# Side-chain chemistry at the interface of a minibinder and a SUKH-3 domain

The site studied on this Streptomyces SUKH-3 domain-containing protein posed a problem of mixed chemistry. Aromatic and aliphatic side chains lay among charged residues and exposed loop backbone, so a binder had to cover nonpolar surface while accommodating the polar groups beside it.

Target sequence: MRPRKTPGDIEMWLRENGWSPERNVEKDAEDAIARREEDLRRQGYPMRAPAVVHDFLRSYGLLELSYPGAPELALCLNPEIGYTSDGEEIAELAGNLGTSLFPVGFETEEGGVIVMDESGRVFYIHHTGFYFMGQSFYEALISRLSGDLLQDAEDFYV

Starting design, a 65-residue minibinder: SLKEELKQIIELYKEITRTSIQFIIKGMSEEDAVKKLEEKFKDNEYAKFIDIEHVVRETYKHMRF

Backbone model:
Amino acid sequence: MRPRKTPGDIEMWLRENGWSPERNVEKDAEDAIARREEDLRRQGYPMRAPAVVHDFLRSYGLLELSYPGAPELALCLNPEIGYTSDGEEIAELAGNLGTSLFPVGFETEEGGVIVMDESGRVFYIHHTGFYFMGQSFYEALISRLSGDLLQDAEDFYV
Amino acid sequence: SLKEELKQIIELYKEITRTSIQFIIKGMSEEDAVKKLEEKFKDNEYAKFIDIEHVVRETYKHMRF
């Protein structure tokens, strides 16, 4: 069983991949959000990114977090990465949760789309189902790097 | 055993898909990805059960970037 990661381990990982407390990619993040909103509208599932997603991606957007020990694998914090037909699944999950959702990333090991809700909770859309990753971004990263089995999103449905 | 052979085929399929996703995110062309993955797995004994080109091209078709 892998040792559990700490918030300090997560911050180190972020910094090793280009993050700093001063990081601000607002223009690029807003452009990416707008393109993804248009893409989802064209898929037939219009969605607007909630304020928490804008705030999150301003600092963390467009980072590629290479996995320790497997640098070819990454958690990509780019809202534009996903599938050409993923709007239906995102809308279904949002409806089940009773909240707005928006894509914030893509995980390359399992090919899942990472979404964030209005309160900053993080969920994972995978071909096997919908999963909860964490109550916050840091919690989600701790869980992922610690190798946790993800809880089914169904436990959070309204 | 047949069960073990099926596991190996499934694992190869997953590896091809995962590597294709990595190539997409790094901006590799679909044609280069097909060539690279066919070369990578040319000597894998289970590759005969998988249309590698098809898997790569389907991955490129369904991914958004």
């Amino acid at each position: 069983m892998r040792p559990r990661k700490t918030p300090g381990d997560i911050e180190m990982w972020l910094r090793e991949n280009g993050w700093s407390p001063e990081r601000n990619v607002e223009k690029d993040a807003e452009d990416a959000i707008a393109r993804r909103e248009e893409d989802l509208r064209r898929q037939g599932y219009p969605m607007r990114a909630p304020a928490v997603v804008h705030d999150f991606l301003r600092s963390y957007g467009l980072l590629e977090l290479s996995y320790p020990g497997a640098p070819e694998l990454a958690l990509c914090l780019n809202p534009e990465i996903g599938y050409t037909s993923d709007g239906e699944e995102i809308a279904e999950l949002a409806g089940n949760l009773g909240t707005s959702l928006f894509p914030v990333g893509f995980e390359t090991e399992e090919g899942g789309v990472i979404v964030m809700d209005e309160s900053g909770r993080v969920f994972y859309i995978h071909h096997t189902g919908f999963y909860f990753m964490g109550q916050s971004f840091y919690e989600a990263l701790i869980s992922r790097l610690s190798g946790d089995l993800l809880q089914d999103a169904e436990d959070f449905y309204v | 055993s047949l069960k073990e052979e099926l596991k190996q085929i499934i694992e190869l399929y997953k590896e091809i898909t995962r590597t294709s996703i990595q190539f997409i995110i790094k901006g590799m062309s679909e044609e280069d990805a097909v060539k690279k993955l066919e070369e990578k797995f040319k000597d894998n004994e289970y590759a005969k059960f998988i249309d590698i080109e098809h898997v790569v091209r389907e991955t490129y078709k369904h991914m958004r970037f």

The starting design met the target in two places. From binder helix 1, Arg18, Ile21, Gln22 and Ile25 lay against a patch that included the target's Glu72, Leu73, Cys76, Ile81 and Phe106. Binder His62, at the end of helix 3, and Met63 and Arg64, in the loop after it, followed the target loop running from Glu80 to Thr84.

All structures and effects on binding were computed judgements about a predicted interface, and none was measured. Each round made substitutions in the template, the leading design at that point, and only a predicted improvement replaced it.

## The binder's C-terminal segment

Relative to the starting template, p.Arg64Ile made the binder an equivalent partner for the target in the predictions. Binder Arg64 had formed salt bridges with the target's Asp39 and Glu80, although it also lay near the like-charged Arg36. Isoleucine gave up the bridges, kept the backbone hydrogen bond to target Gly82 and rested against Arg36, Tyr83 and Thr84. New packing and relief from repulsion may have offset the loss. Arginine was retained.

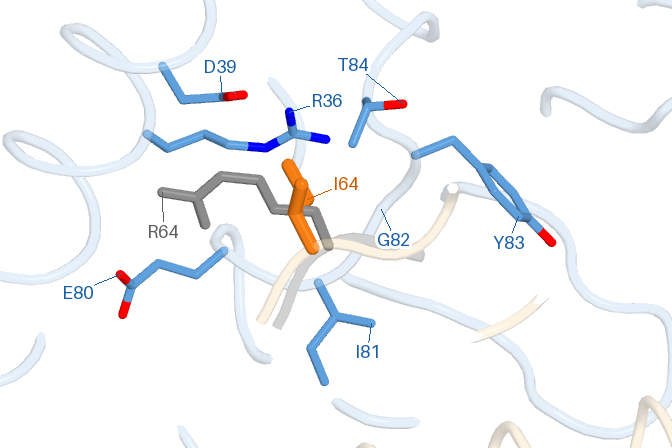
The p.Arg64Ile substitution near target Arg36, Asp39, Glu80 and Tyr83, with the old side chain in gray, the new one in orange and target residues in blue. Each close-up shows one of several predicted models, with close polar atoms joined by dashes; some don't hold up in repeat predictions, and the text doesn't count them.

The result for p.His62Arg was that predicted binding improved. Histidine had contributed only a backbone-to-backbone hydrogen bond with target Thr84. Arginine preserved it, made a further bond from its backbone to Thr84 and lay against target Tyr83. Its long side chain and flat, charged tip suit an aromatic neighbour, which may explain the gain. Arg62 entered the template.

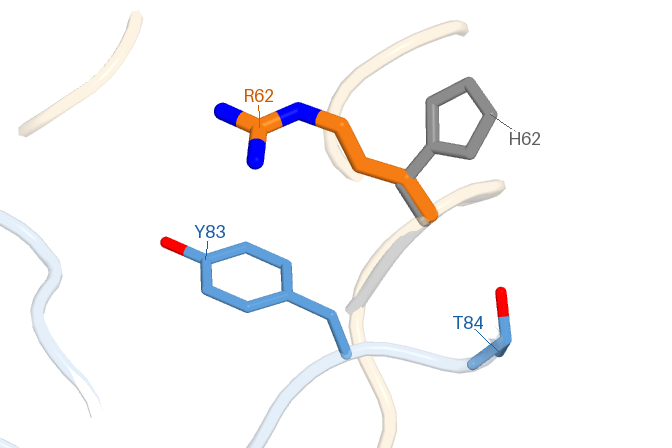
The p.His62Arg substitution beside target Tyr83 and Thr84.

## Helices 1 and 3

As a variant of the new template, p.Ile25Met was predicted to be a weaker binder. Here isoleucine had rested on target Cys76, and methionine also reached Ile81 and Thr108. However, binder Arg18 and Gln22 lost their hydrogen bonds to the backbone of target Glu109 and Glu72, respectively. The longer side chain may have unsettled helix 1 despite touching more of the target.

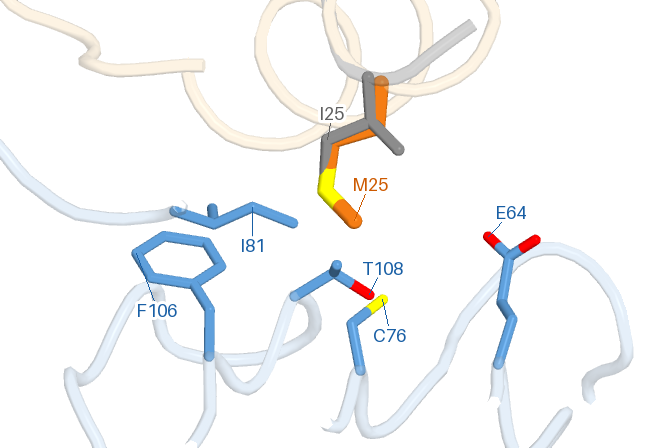
The p.Ile25Met substitution among target Cys76, Ile81, Phe106 and Thr108.

The p.Glu58His variant's computed affinity was maintained. Neither side chain at this helix 3 position engaged the target consistently. Elsewhere, binder Ile25 gained contact with target Phe106 and binder Gln22 lost its bond to target Glu72, with no evident net effect. The template stood.

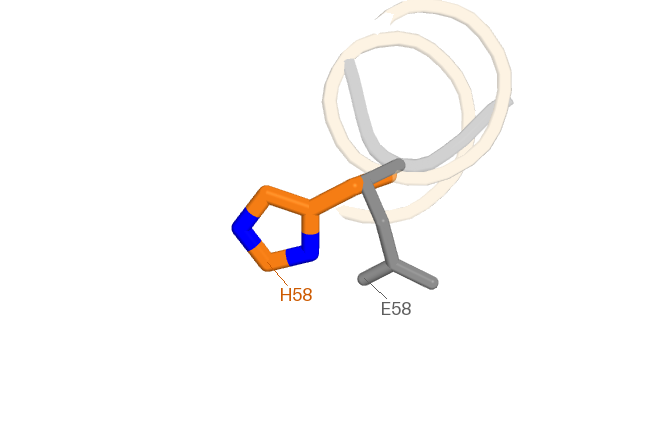
The p.Glu58His substitution, with no target residue near enough to be drawn.

With p.Ile25Leu, the binder was expected to grip the target about as well as the template did. Leucine exchanged contact with target Cys76 for contact with Ile81, and the hydrogen bond from binder Gln22 was again lost. The nonpolar patch apparently accepted either isomer, and isoleucine stayed.

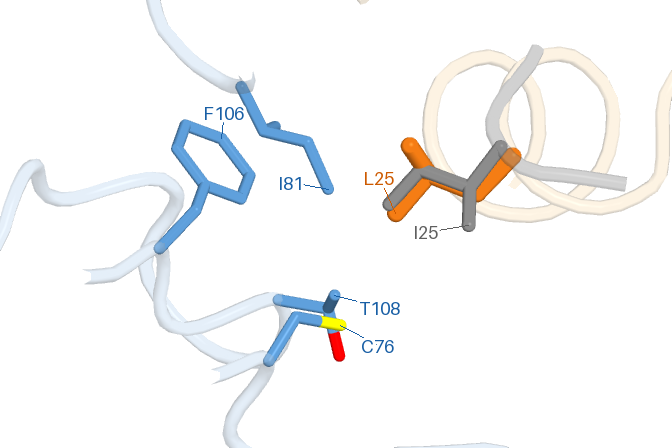
The p.Ile25Leu substitution among target Cys76, Ile81, Phe106 and Thr108.

In the p.Gln22Ile variant, the modelled hold on the target was stronger. Isoleucine could not reproduce glutamine's hydrogen bond to the backbone of target Glu72, but it still lay against that residue, and binder Ile25 gained contact with target Phe106. Nonpolar packing seemed more useful here than a bond that had readily come and gone. Ile22 was carried forward.

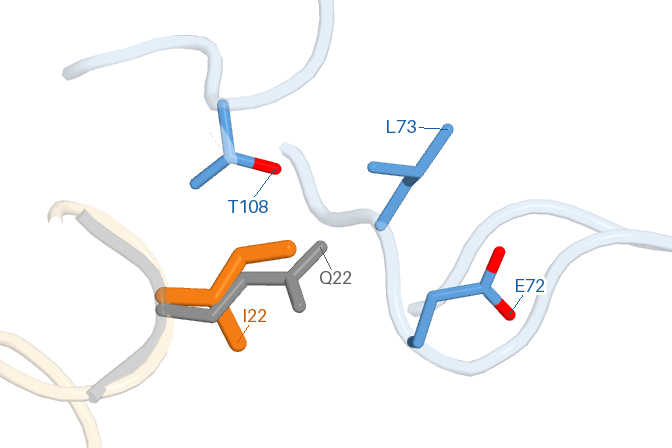
The p.Gln22Ile substitution near target Glu72, Leu73 and Thr108.

## The surfaces around target Tyr83 and Phe106

Relative to the template, p.Lys61Leu/p.Arg64Met produced a far poorer predicted binder. Position 61, in helix 3, only grazed target Thr84 with either side chain. Met64 kept the backbone bond to target Gly82 but lacked the salt bridges to Asp39 and Glu80. Since isoleucine had shed those bridges without penalty in an earlier template, their loss was not a sufficient explanation, and neither substitution could be singled out.

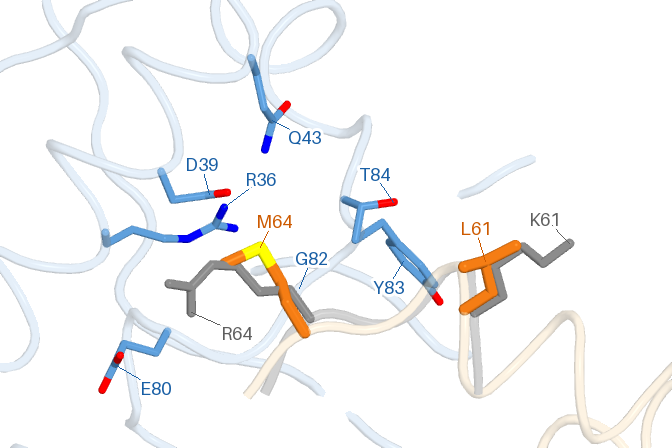
The p.Lys61Leu/p.Arg64Met substitutions near target Asp39, Glu80, Tyr83 and Thr84.

For p.Ile21Phe/p.Lys26Tyr, both in helix 1, computed binding deteriorated. Phe21 kept isoleucine's contact with target Phe106 and extended to Thr108 and Gly111, while binder Ile25 lost touch with Phe106. Tyr26 merely brushed target Glu64, with which lysine had formed a salt bridge. Crowding by the new ring, loss of the charge pair, or both could have been responsible.

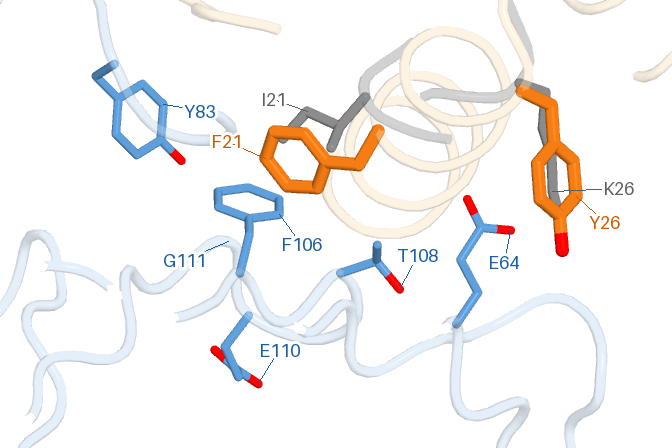
The p.Ile21Phe/p.Lys26Tyr substitutions near target Glu64, Phe106, Thr108 and Gly111.

The p.Ile22Val/p.Ile25Phe variant was predicted to be a much weaker binder than the template. Ile22 had covered target Glu72, and Ile25 had fitted against Cys76, Ile81 and Phe106. The variant could not be placed reliably on the target, so its contacts were unknown. A smaller side chain at one position and a larger one at the other may have spoiled the fit of helix 1.

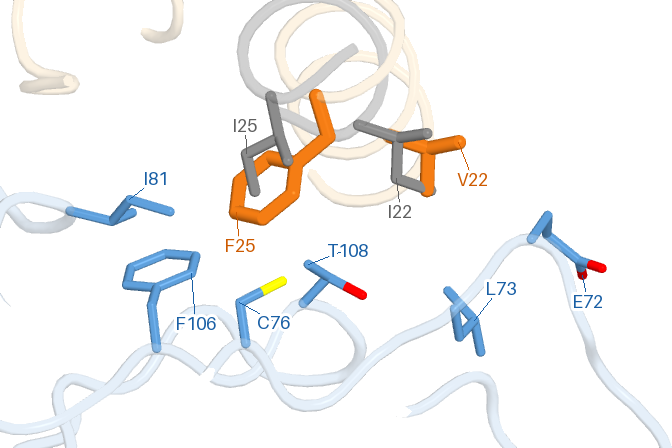
The p.Ile22Val/p.Ile25Phe substitutions near target Glu72, Cys76, Ile81 and Phe106.

The p.Arg62Thr variant's predicted affinity decreased. Threonine preserved the backbone hydrogen bonds to target Thr84 but no longer lay against Tyr83. This suggested that part of arginine's advantage came from its side chain reaching the aromatic ring.

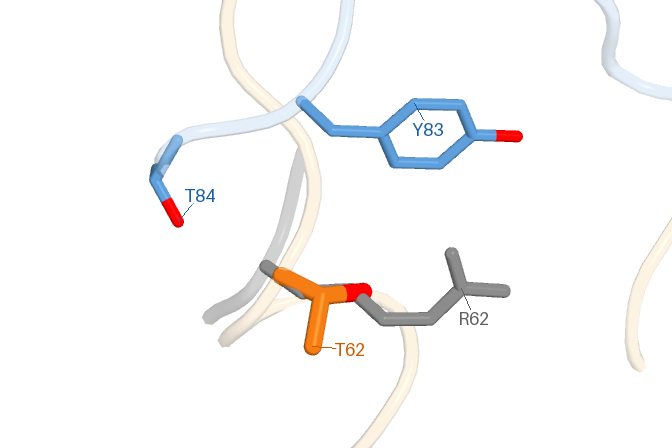
The p.Arg62Thr substitution beside target Tyr83 and Thr84.

With p.Ile25Trp, the binder was expected to grip the target far less well. Isoleucine's fit against target Cys76, Ile81 and Phe106 gave way to a complex with no dependable arrangement. The indole ring was probably too large for the space between these residues and helix 1.

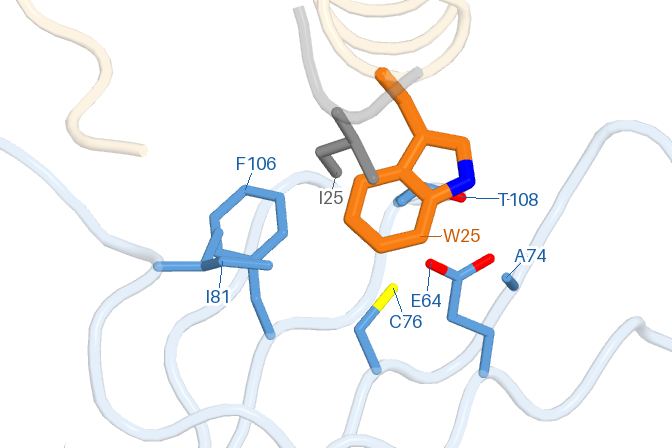
The p.Ile25Trp substitution among target Cys76, Ile81, Phe106 and Thr108.

In the p.Arg62Gln/p.Met63Leu variant, the computed hold on the target was much weaker. In the template, Arg62 lay along target Tyr83 and Met63 spanned Tyr83 and Phe106. The variant's placement was too uncertain to assign contacts. Both replacements were shorter and might have left these rings poorly covered, but their effects could not be separated.

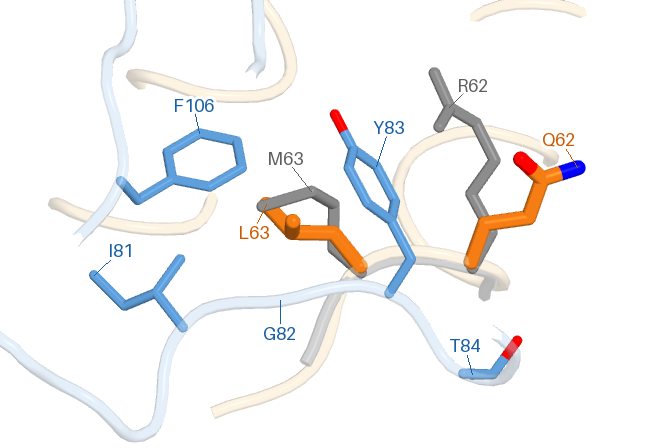
The p.Arg62Gln/p.Met63Leu substitutions near target Tyr83, Thr84 and Phe106.

Compared with the template, p.Ile25Gln made the binder a far poorer partner in the predictions. Once more, no trustworthy arrangement emerged. Glutamine would have brought an amide to the nonpolar surface of target Cys76, Ile81 and Phe106, where burial without hydrogen-bond partners is costly. Polarity thus appeared to matter at this position as well as size.

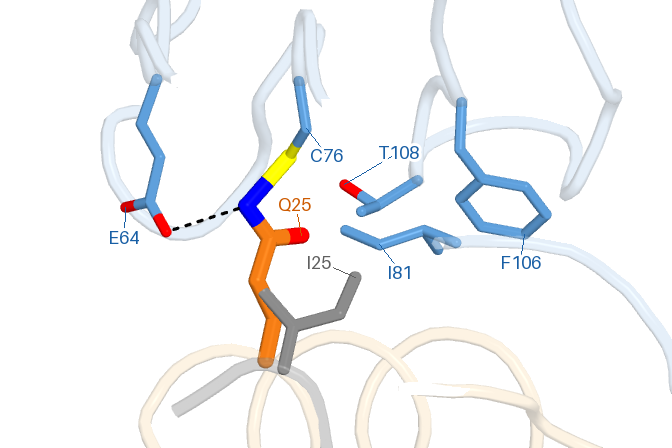
The p.Ile25Gln substitution among target Cys76, Ile81, Phe106 and Thr108.

The outcome of p.Arg62His/p.Met63Ile was that modelled binding deteriorated sharply. His62 lost contact with target Tyr83 and retained only the backbone-to-backbone bond with Thr84. Ile63 touched Tyr83 but no longer reached Phe106, and a new contact between binder Phe65 and target Ile81 did not compensate. Restoring histidine undid an earlier gain, so the decline could not be assigned to position 63 alone.

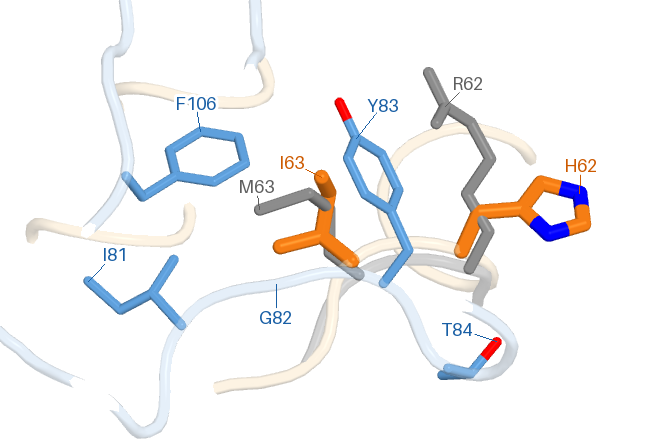
The p.Arg62His/p.Met63Ile substitutions near target Ile81, Tyr83, Thr84 and Phe106.

## The helix 1 face and the C-terminal tail

As a variant of the template, p.Ile25Leu/p.Phe65Tyr was predicted to be a stronger binder. Leu25 kept contact with target Ile81 while giving up Cys76 and Phe106. The binder's terminal Phe65 had skimmed target Glu80 and Ile81, and tyrosine skimmed only Glu80. These contacts did not explain the gain. Leucine's earlier neutrality hinted at a role for tyrosine, but that comparison predated Ile22, so the credit remained with the pair. Both substitutions joined the template.

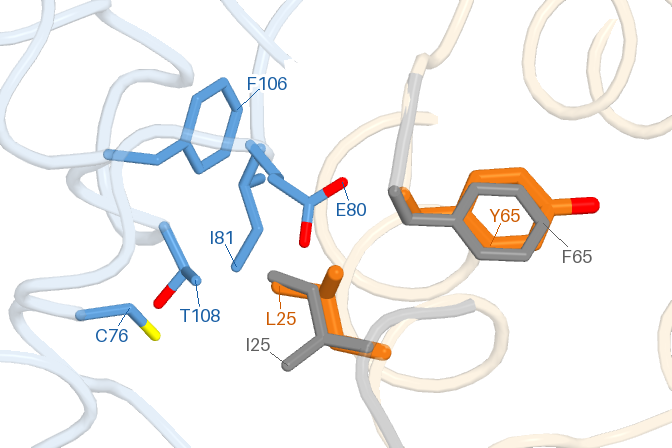
The p.Ile25Leu/p.Phe65Tyr substitutions near target Cys76, Glu80, Ile81 and Phe106.

The p.Ile21Gly variant's computed affinity fell steeply. Isoleucine had rested on target Phe106, whereas glycine made no lasting contact. Binder Leu25 now met Phe106, but binder Arg18 lost its contact with target Leu73. Removing the side chain probably left a gap, and glycine's flexibility may also have destabilised helix 1.

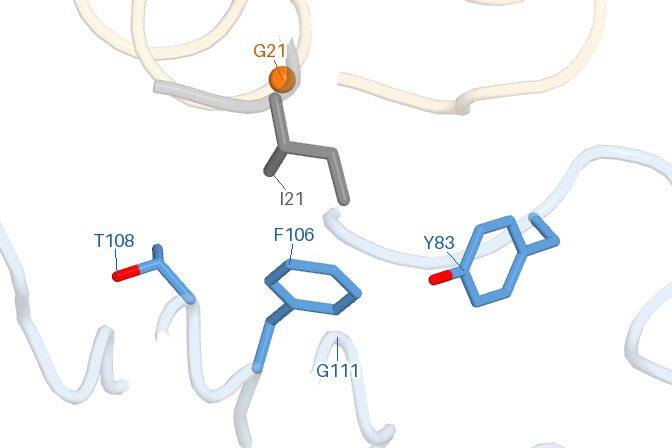
The p.Ile21Gly substitution near target Tyr83, Phe106, Thr108 and Gly111.

With p.Tyr65Gln, the binder was expected to grip the target less well. Tyrosine's slight contact with target Glu80 disappeared, and glutamine found no regular partner. So marginal a contact hardly accounted for the decline, although the result was consistent with a preference for an aromatic residue at the terminus.

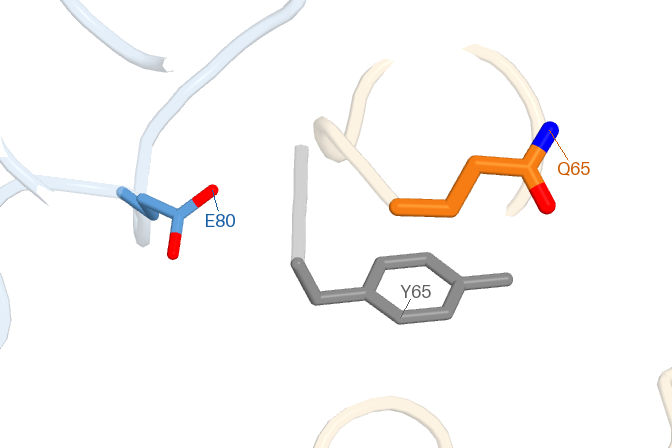
The p.Tyr65Gln substitution beside target Glu80.

In the p.Ile22Asn variant, the predicted hold on the target was weaker. Isoleucine's firm contact with target Glu72 was replaced by glancing ones with Glu72, Leu73 and Thr108, and binder Arg64 no longer lay against target Arg36. As with glutamine, an amide seemed to serve this position less well than a hydrocarbon.

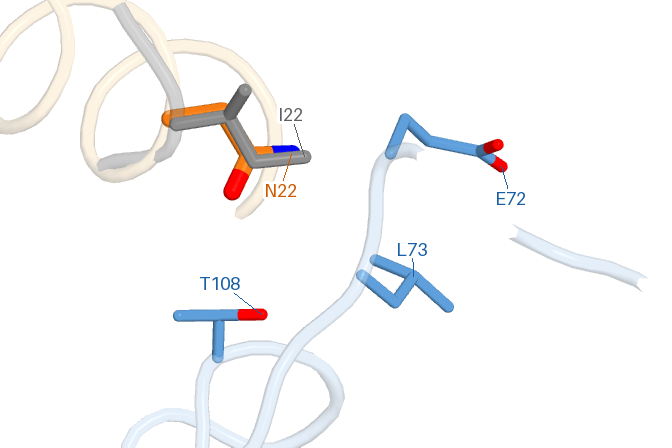
The p.Ile22Asn substitution near target Glu72, Leu73 and Thr108.

Relative to the template, p.Ile21Leu/p.Arg62Met gave a far poorer predicted binder. Leu21 still met target Phe106, and Met62 kept both the contact with Tyr83 and the backbone bonds to Thr84. Only the packing of binder Arg64 against target Arg36 was lost, which left so large a decline mostly unexplained. Isoleucine's shape or arginine's charge may have mattered in ways the contacts did not reveal.

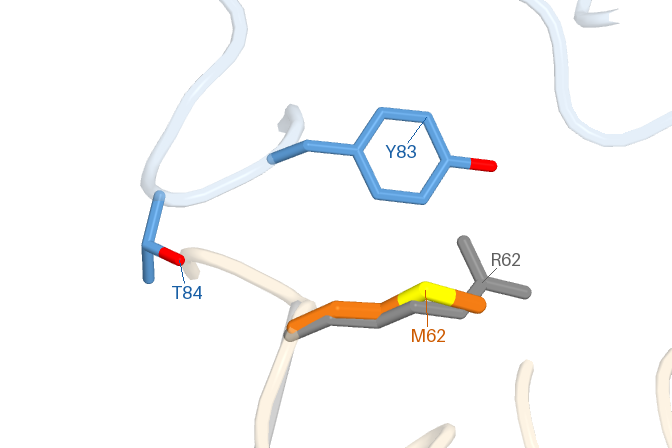
The p.Ile21Leu/p.Arg62Met substitutions, shown around position 62 with target Tyr83 and Thr84.

## Requirements of the site

The best design carried p.Gln22Ile/p.Ile25Leu/p.His62Arg/p.Phe65Tyr. It was predicted to bind far better than the starting design, and its interface was modelled with confidence.

Final sequence: SLKEELKQIIELYKEITRTSIIFILKGMSEEDAVKKLEEKFKDNEYAKFIDIEHVVRETYKRMRY

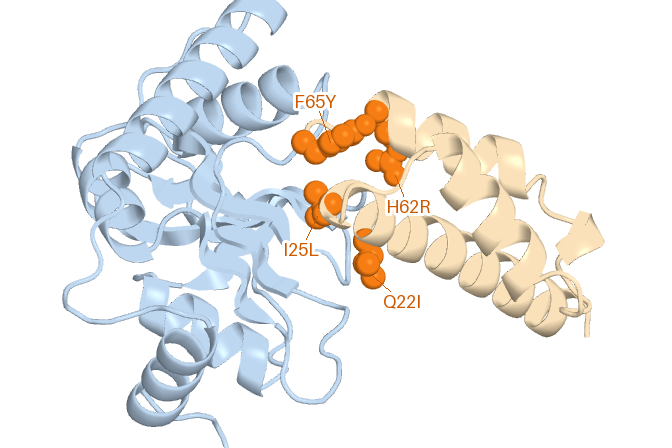
The final complex, with the target in pale blue, the binder in pale orange and side chains that differ from the start as orange spheres.

On binder helix 1, the predictions favoured medium-sized, branched hydrocarbon side chains: isoleucine at 21 against target Phe106, isoleucine at 22 against Glu72, and leucine or isoleucine at 25 against Ile81. Binder Arg18 flanked them, touching target Leu73 and bonding to the backbone of Glu109, though it was never varied. Glycine at 21, amides at 22, and methionine, tryptophan or glutamine at 25 were disfavoured.

In the binder's C-terminal segment, the predictions favoured arginine at 62 against target Tyr83, with backbone hydrogen bonds from positions 62 and 64 to target Thr84 and Gly82. Methionine at 63, spanning target Tyr83 and Phe106, appeared worth keeping, although it was replaced only alongside Arg62. Position 64 accepted isoleucine as well as the salt-bridging arginine, and tyrosine was preferred to glutamine at 65. Overall, the predictions favoured close nonpolar fit and backbone pairing with the target loop, and they argued against shortening the side chain at 62 or adding bulk to helix 1 merely to touch more of the target.